# Reading a nanobody interface with a Streptomyces MarR regulator

The target is a MarR family transcriptional regulator from Streptomyces, or possibly one domain of it: MTLMETPQTPGGEETLTIPKLAARAGVSRTLVHRLATNPAEGWPAPRFRPGSSRPEYPVAWFDTYWAQRQARITQGRCTDLQRGPDGA

The starting binder is a nanobody (VHH): DVQLVESGGGLVQPGGSLRLSCAASGRTSSIALMGWFRQAPGKEREFIGAIYVDVEPDYYALSEKGRFTISRDNSKNTLYLQMNSLRPEDTAVYYCAAVAWTDSEDGEEEYWGQGTLVTVSS

Folding the sequences together gives this model.
Amino acid sequence: MTLMETPQTPGGEETLTIPKLAARAGVSRTLVHRLATNPAEGWPAPRFRPGSSRPEYPVAWFDTYWAQRQARITQGRCTDLQRGPDGA
Amino acid sequence: DVQLVESGGGLVQPGGSLRLSCAASGRTSSIALMGWFRQAPGKEREFIGAIYVDVEPDYYALSEKGRFTISRDNSKNTLYLQMNSLRPEDTAVYYCAAVAWTDSEDGEEEYWGQGTLVTVSS
């Protein structure tokens, strides 16, 4: 037997299911599911652990995606402030 | 609460075609995804493709592109796998799976069918 049978992370990349990603982001699973299945959001193809039918997605990708999405929302609110004071 | 029953497996010659069906029953309104997997002798179970039930279908084929097609009957919660140009290496037990939402906010449950054997041989 090779050393590879001991505990190891397959492929080295951490993944999570939609409910766990939702919990990580502090939002509902319904929202994350809708985003994950919307082609305009650009989610990667789902991954499956051996023996599981639960779709999982890379955590590093999701964290970047989520931070960028939240930054767009925050910038929109800050843009409203920019627009509001001068309205002109 | 969800039961999955596969059918359509059997013996087929190389180059032949088969259509597998997976009928879901029980609490089917909670199903978010249905998919096909297969396990060949001595190999790990591998993903073939899936459809998200409440959005446009997404599916993946693990073998030659264009040989396998996944579809769903809108009214019956039945998932299909159309397999064309079958080869001996497609010999495997084919499993249907479903992921359903539970009553808990973060809960998902997975369900598996019993499997249907596909044998591709002369």
């Amino acid at each position: 037997m090779t050393l590879m049978e001991t505990p190891q992370t397959p492929g080295g990349e951490e993944t999570l299911t939609i409910p766990k990603l939702a919990a990580r982001a502090g939002v509902s699973r319904t929202l994350v599911h809708r985003l994950a299945t919307n082609p305009a959001e650009g989610w990667p193809a789902p991954r499956f652990r051996p023996g599981s039918s639960r779709p999982e997605y890379p955590v590093a990708w999701f964290d970047t995606y989520w931070a960028q999405r939240q930054a767009r929302i925050t910038q929109g609110r800050c843009t409203d402030l920019q627009r509001g004071p001068d309205g002109a | 609460d969800v039961q999955l029953v596969e059918s359509g497996g059997g013996l087929v010659q190389p180059g032949g075609s088969l259509r597998l069906s997976c009928a879901a029953s029980g609490r089917t309104s909670s199903i978010a995804l249905m998919g096909w997997f297969r396990q060949a002798p001595g190999k790990e179970r591998e993903f073939i493709g899936a459809i998200y039930v409440d959005v446009e279908p997404d599916y993946y084929a693990l073998s030659e592109k264009g040989r396998f097609t996944i579809s769903r009957d809108n009214s019956k919660n039945t998932l299909y796998l159309q397999m064309n140009s079958l080869r001996p290496e497609d010999t495997a037990v084919y499993y249907c799976a479903a992921v359903a939402w539970t009553d808990s906010e973060d809960g998902e449950e997975e369900y598996w069918g019993q499997g249907t054997l596909v044998t591709v041989s002369s």

Numbering runs sequentially along each chain, with no antibody scheme. All structures and binding effects here are model predictions, and experiments might show otherwise.

The site spans helical target residues, including Pro19, Arg29, His33 and Thr37, and a loop carrying Phe48, Ser52, Ser53, Arg54, Pro55 and Tyr57. The binder's CDR3 reaches both parts, CDR2 sits by His33 and Thr37, and CDR1 and framework aromatics lie against the loop. Each mutant is made from, and compared with, the best binder so far, called the reference.

## 1. Positions 52 and 106

Changing tyrosine 52 to leucine and aspartate 106 to glutamate is predicted to be harmless. Leucine still lies against target His33 and Thr37 but cannot hydrogen-bond to Tyr57, while glutamate trades target Pro19 for Lys20 and Ala23. The bond may be dispensable, or its loss offset. With no gain, the start remains the reference.

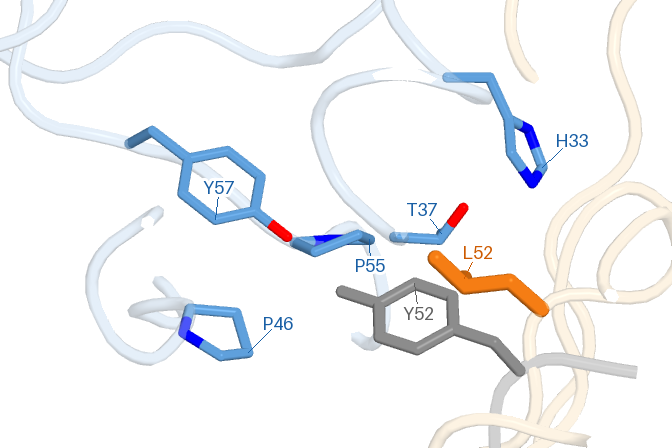
Tyrosine 52 (old side chain, gray) to leucine (new, orange), with target residues including His33, Thr37 and Tyr57 in blue. In every panel, a dashed line is a polar contact in that particular model; the text goes by what most predictions agree on, which may be fewer bonds.

## 2. Positions 105 and 110

With glutamate 105 to aspartate and glutamate 110 to leucine, computed binding goes down sharply. In the reference, Glu105 has a backbone hydrogen bond with target Arg29, and Glu110 hydrogen-bonds to target Ser52 and forms a salt bridge with Arg54. The mutant cannot be placed reliably, but the lost charge at 110 is the natural suspect.

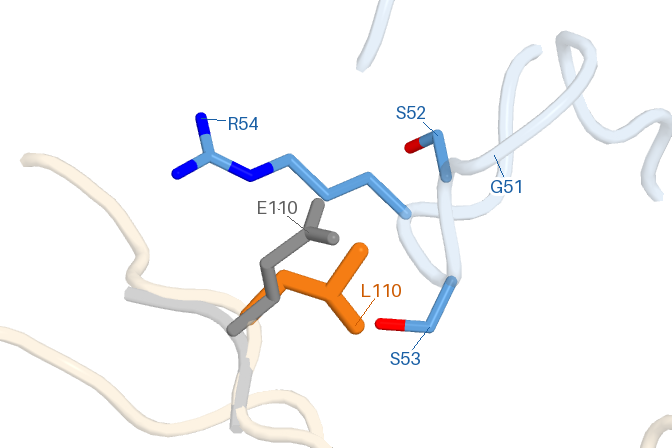
Glutamate 110 to leucine, laid onto the reference pose beside target Ser52, Ser53 and Arg54.

## 3. Positions 55 and 110

Pairing valine 55 to threonine with glutamate 110 to leucine comes out far behind in the prediction. Val55 normally rests on target Thr37, and the mutant's contacts are uncertain. Leu110 is what this mutant shares with the previous one, which strengthens the suspicion without isolating it.

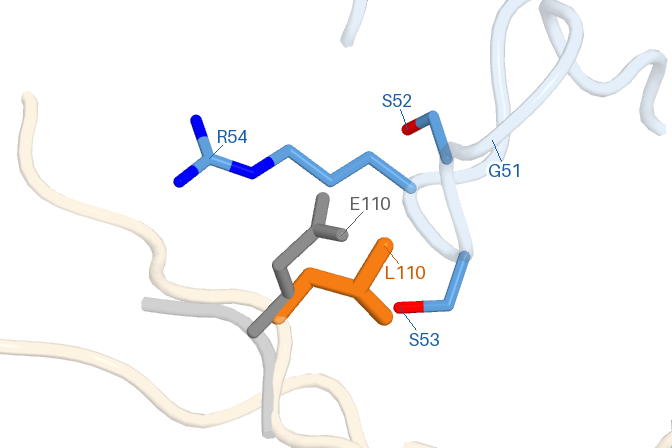
Glutamate 110 to leucine in this mutant, overlaid on the reference pose by target Gly51 through Arg54.

## 4. Position 106

Aspartate 106 to tyrosine leaves computed binding about level. Tyrosine keeps target Pro19, adds Ala22 and Ala23, and hydrogen-bonds to the backbone of Val27, while binder Glu110 settles against target Ser52. More contacts need not make a better design.

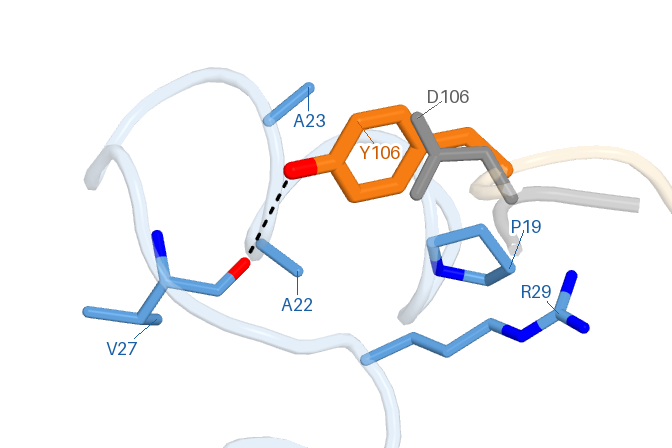
Aspartate 106 to tyrosine near target Pro19, Ala22, Ala23 and Val27.

## 5. Positions 108 and 110

Glutamate 108 to alanine with glutamate 110 to methionine is predicted to be very harmful. The original acids touch target Pro19 and Arg54, respectively, and no dependable pose emerges without them. Methionine is long and flexible like glutamate but uncharged, so reach alone may not be enough at 110.

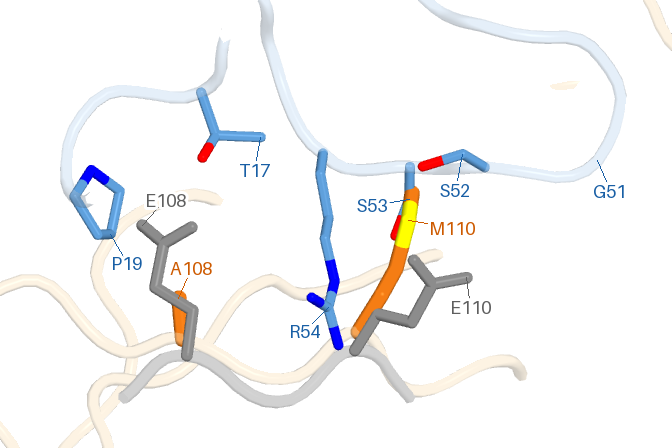
Glutamate 108 to alanine and glutamate 110 to methionine, laid onto the reference pose near target Pro19 and Arg54.

## 6. Position 104

Serine 104 to tyrosine is neutral in the prediction. The hydrogen bond to target Arg29 survives, plausibly because it uses the binder's backbone, which either residue supplies.

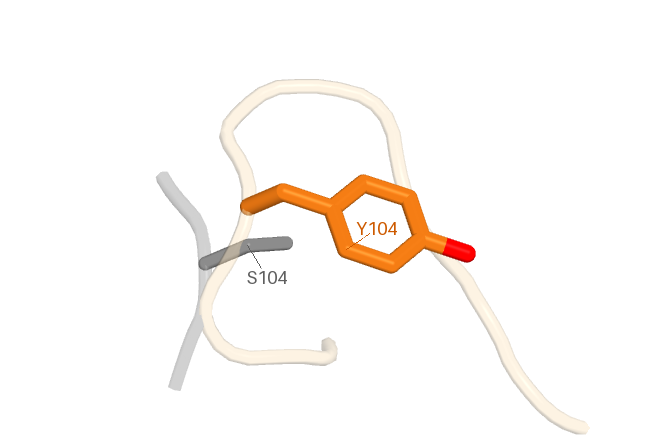
Serine 104 to tyrosine, with no target residue near enough to draw.

## 7. Positions 99 and 107

On changing valine 99 to glutamate and glycine 107 to glutamine, computed binding goes down. Val99 sits against target Ser53 and Arg54, and the Gly107 backbone bonds to target Arg29. The new arrangement is unresolved, but partly burying a charge or restricting a glycine turn could each be costly.

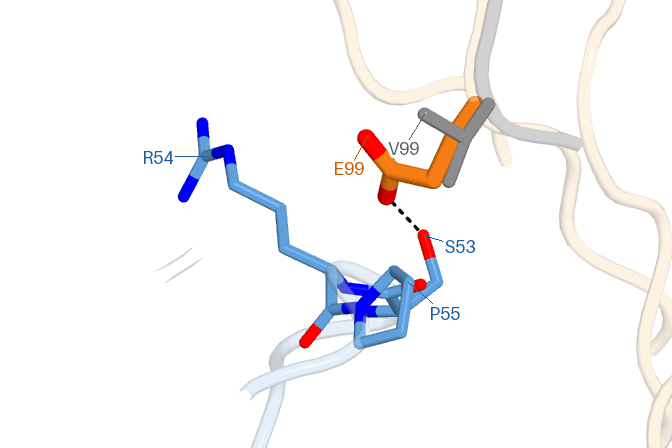
Valine 99 to glutamate beside target Ser53, Arg54 and Pro55.

## 8. Positions 106 and 110

The mutant combining aspartate 106 to proline and glutamate 110 to isoleucine falls far behind in the prediction. Its placement is unclear. Proline might distort CDR3 near target Pro19, but the recurring feature is the missing acid opposite target Arg54.

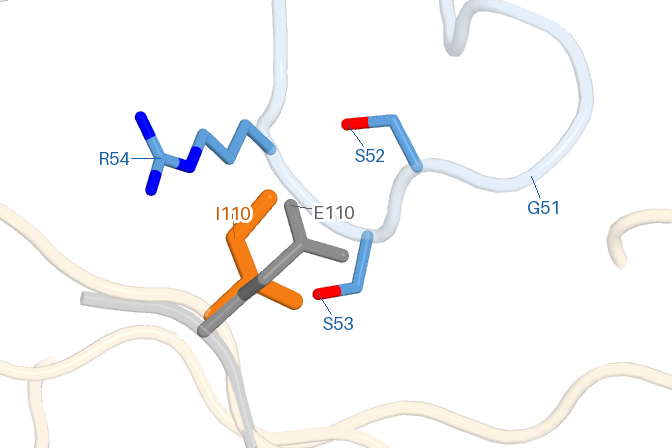
Glutamate 110 to isoleucine, superposed on the reference pose by target Ser52, Ser53 and Arg54.

## 9. Positions 98 and 110

Alanine 98 to glutamine plus glutamate 110 to threonine is predicted to be harmful. Ala98 only grazes target Ser53, and the mutant gives no trustworthy contacts. The drop is smaller than in the mutants with hydrophobic residues at 110, perhaps because a hydroxyl suits this polar loop better, although the accompanying replacements differ.

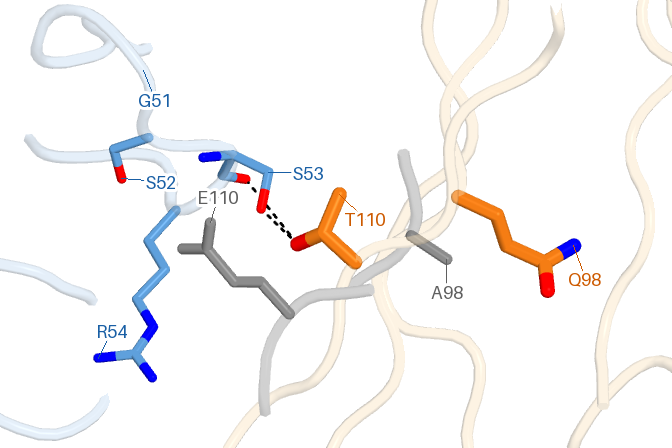
Alanine 98 to glutamine and glutamate 110 to threonine, with target Gly51 through Arg54.

## 10. Positions 97 and 99

Together, alanine 97 to leucine and valine 99 to glutamine send computed binding down. Ala97 lightly brushes target Ser53, and Val99 lies on both Ser53 and Arg54. Larger side chains may crowd that loop, though the modelled pose is too uncertain to show it.

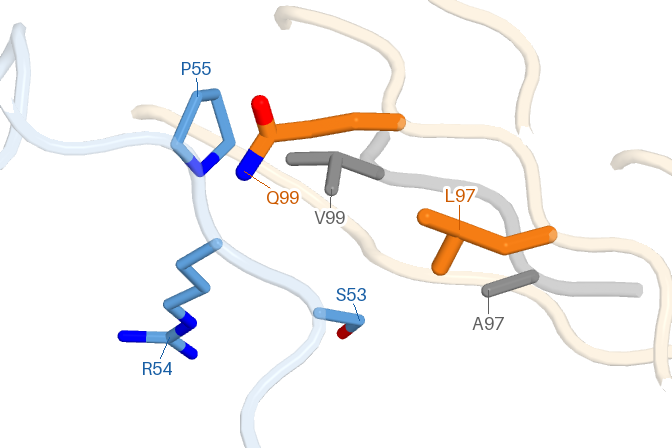
Alanine 97 to leucine and valine 99 to glutamine by target Ser53, Arg54 and Pro55.

## 11. Positions 33 and 108

Leucine 33 to isoleucine with glutamate 108 to arginine comes out a long way behind in the prediction. In the reference, Leu33 meets target Pro55 and Glu108 meets target Pro19, but the mutant has no settled pose. Arginine could be repelled by target Arg54, or isoleucine's branching could fit poorly, and the pair cannot separate these explanations.

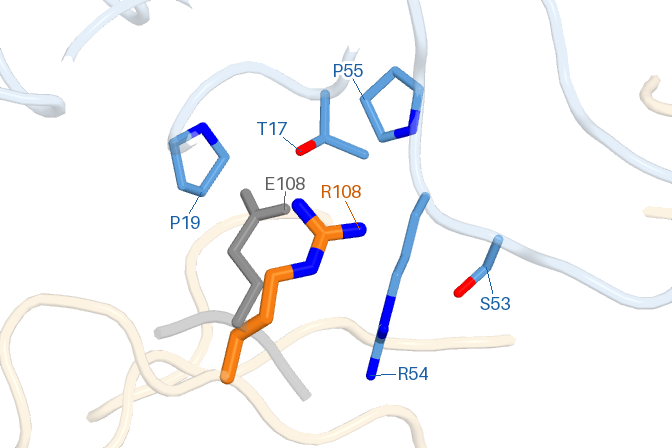
Glutamate 108 to arginine near target Pro19, Arg54 and Pro55.

## 12. Position 108

Taken alone, glutamate 108 to glycine is predicted to be harmless. Contact with target Pro19 gives way to a backbone hydrogen bond with Arg54. Binder Asp106 gains a similar bond and binder Tyr59 reaches target Pro39, while binder Trp101 leaves target Arg29. The side chain at 108 seems expendable, which points to position 110 as the likelier problem in mutant 5.

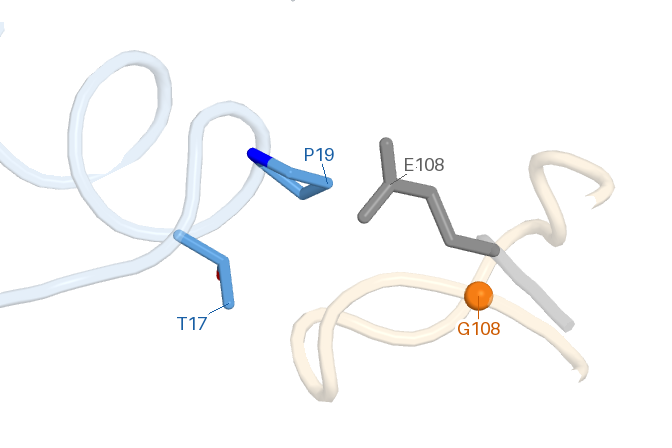
Glutamate 108 to glycine beside target Thr17 and Pro19.

## 13. Position 97

With alanine 97 to arginine, computed binding goes down steeply. Alanine makes only glancing contact with target Ser53, yet this replacement alone leaves no reliable complex. There may be little room here, at the interface or within the nanobody, which would also fit the setback with leucine in mutant 10.

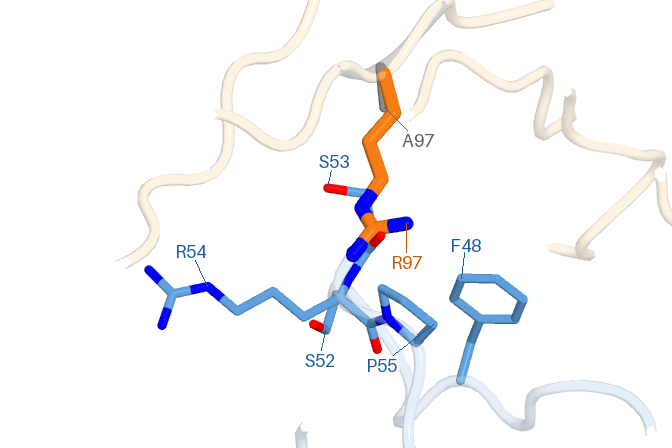
Alanine 97 to arginine, laid onto the reference pose near target Phe48, Ser53 and Arg54.

## 14. Positions 97 and 101

Changing alanine 97 to leucine and tryptophan 101 to glutamine puts the mutant behind in the prediction. Trp101 offers a broad ring to target Arg29 and His33, which glutamine cannot match, and leucine again adds bulk near target Ser53. With the new geometry in doubt, either could be responsible.

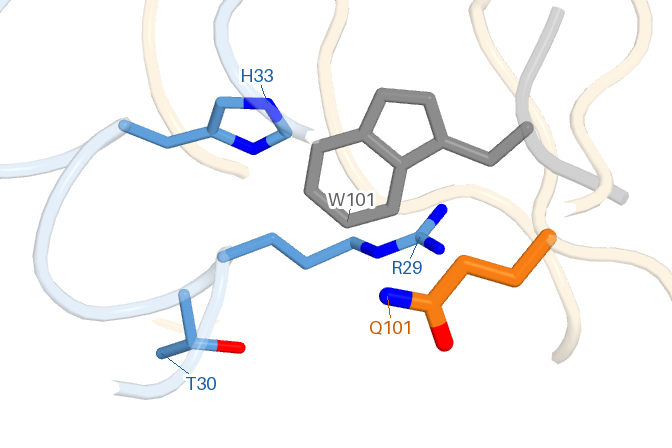
Tryptophan 101 to glutamine by target Arg29, Thr30 and His33.

## 15. Positions 32 and 108

With alanine 32 to tyrosine and glutamate 108 to aspartate, computed binding goes up. Where alanine scarcely reaches target His33, tyrosine lies against both His33 and Pro55. Asp108 exchanges contact with target Pro19 for a backbone hydrogen bond to Arg54.

The pose shifts, bringing binder Leu33, Glu44 and Val55 onto target Phe48, Pro50 and Pro39, respectively. Binder Tyr52 loses target His33, and binder Val99 loses target Arg54. A ring bridging helix and loop is an attractive explanation, but neither replacement is tested alone. Both carry forward in the new reference.

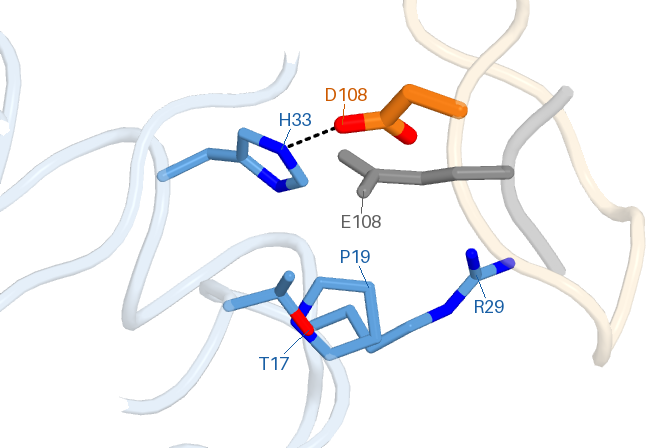
Glutamate 108 to aspartate, with target Thr17, Pro19, Arg29 and His33.

## 16. Position 58

Aspartate 58 to threonine is predicted to be helpful, and this mutant becomes the reference. Neither residue at this CDR2 position touches the target consistently, so direct contacts do not explain the gain. Elsewhere, binder Tyr52 picks up target His33 and Pro55, and binder Phe37 adds target Ser52. Binder Tyr32, Val55 and Tyr59 let go of target His33, Pro39 and Thr37, respectively. The effect may lie in how CDR2 sits.

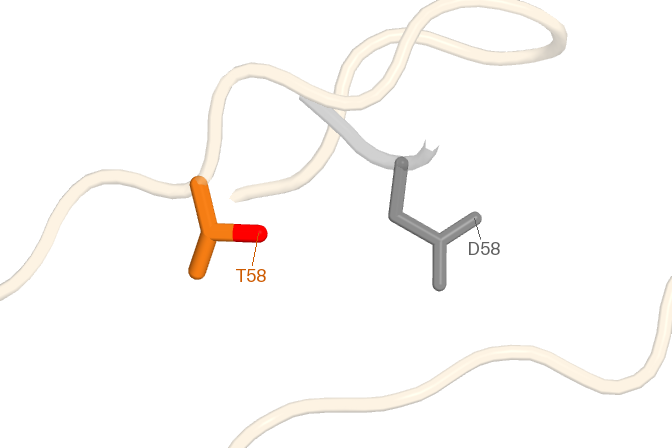
Aspartate 58 to threonine, with the old binder laid onto the new pose and no target residue close enough to draw.

## 17. Positions 57 and 106

Proline 57 to isoleucine with aspartate 106 to glycine comes out ahead in the prediction, and both are kept. Proline only skims target Thr37, whereas isoleucine sets a hydrophobic side chain against target Pro39. Position 106 stays peripheral, its faint contacts moving from target Pro19, Lys20 and Ala23 to Pro19 and Arg29, and binder Ser104 loses its backbone bond to Arg29. Better packing at 57 or a freer CDR3 could account for the gain.

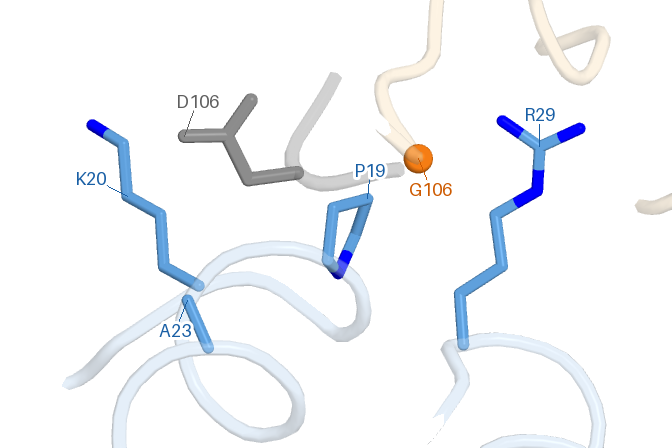
Aspartate 106 to glycine near target Pro19, Lys20, Ala23 and Arg29.

## The resulting design and what the target favors

Mutant 17 is the best overall, far ahead of the start in the prediction. It carries Tyr32, Ile57, Thr58, Gly106 and Asp108.

Its sequence is: DVQLVESGGGLVQPGGSLRLSCAASGRTSSIYLMGWFRQAPGKEREFIGAIYVDVEITYYALSEKGRFTISRDNSKNTLYLQMNSLRPEDTAVYYCAAVAWTDSEGGDEEYWGQGTLVTVSS

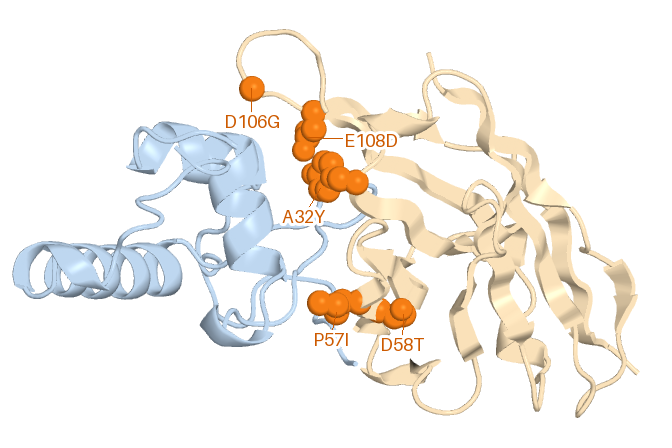
The whole final complex, with the target pale blue, the binder pale orange and side chains that differ from the start as orange spheres.

The predictions favor acidic side chains facing target Arg54. In the final model, binder Asp108 and Glu110 both form salt bridges with it, and Glu110 also hydrogen-bonds to target Ser53. Position 108 tolerates glycine, but every mutant lacking Glu110 falls behind, although each carries a second replacement.

Around these charges, the models favor aromatic and hydrophobic surfaces. Binder Tyr32 and Tyr52 both end up spanning target His33 and Pro55, though leucine appears tolerable at 52. Binder Trp101 covers target Ile18, Pro19, Arg29 and His33, and binder Ile57 meets target Pro39. Binder Leu33, Phe37 and Phe47 gather around target Phe48, while binder Val99 and Trp112 lie against target Ser53. Target Arg29 takes backbone hydrogen bonds from binder Thr102 and Gly107, and binder Thr58 seems to help indirectly.

The predictions argue against bulk at binder position 97 and loss of the acid at 110 and, less certainly, against larger polar residues at 99 or a positive charge at 108. Tyrosine at 104 or 106 is tolerated but brings no predicted gain.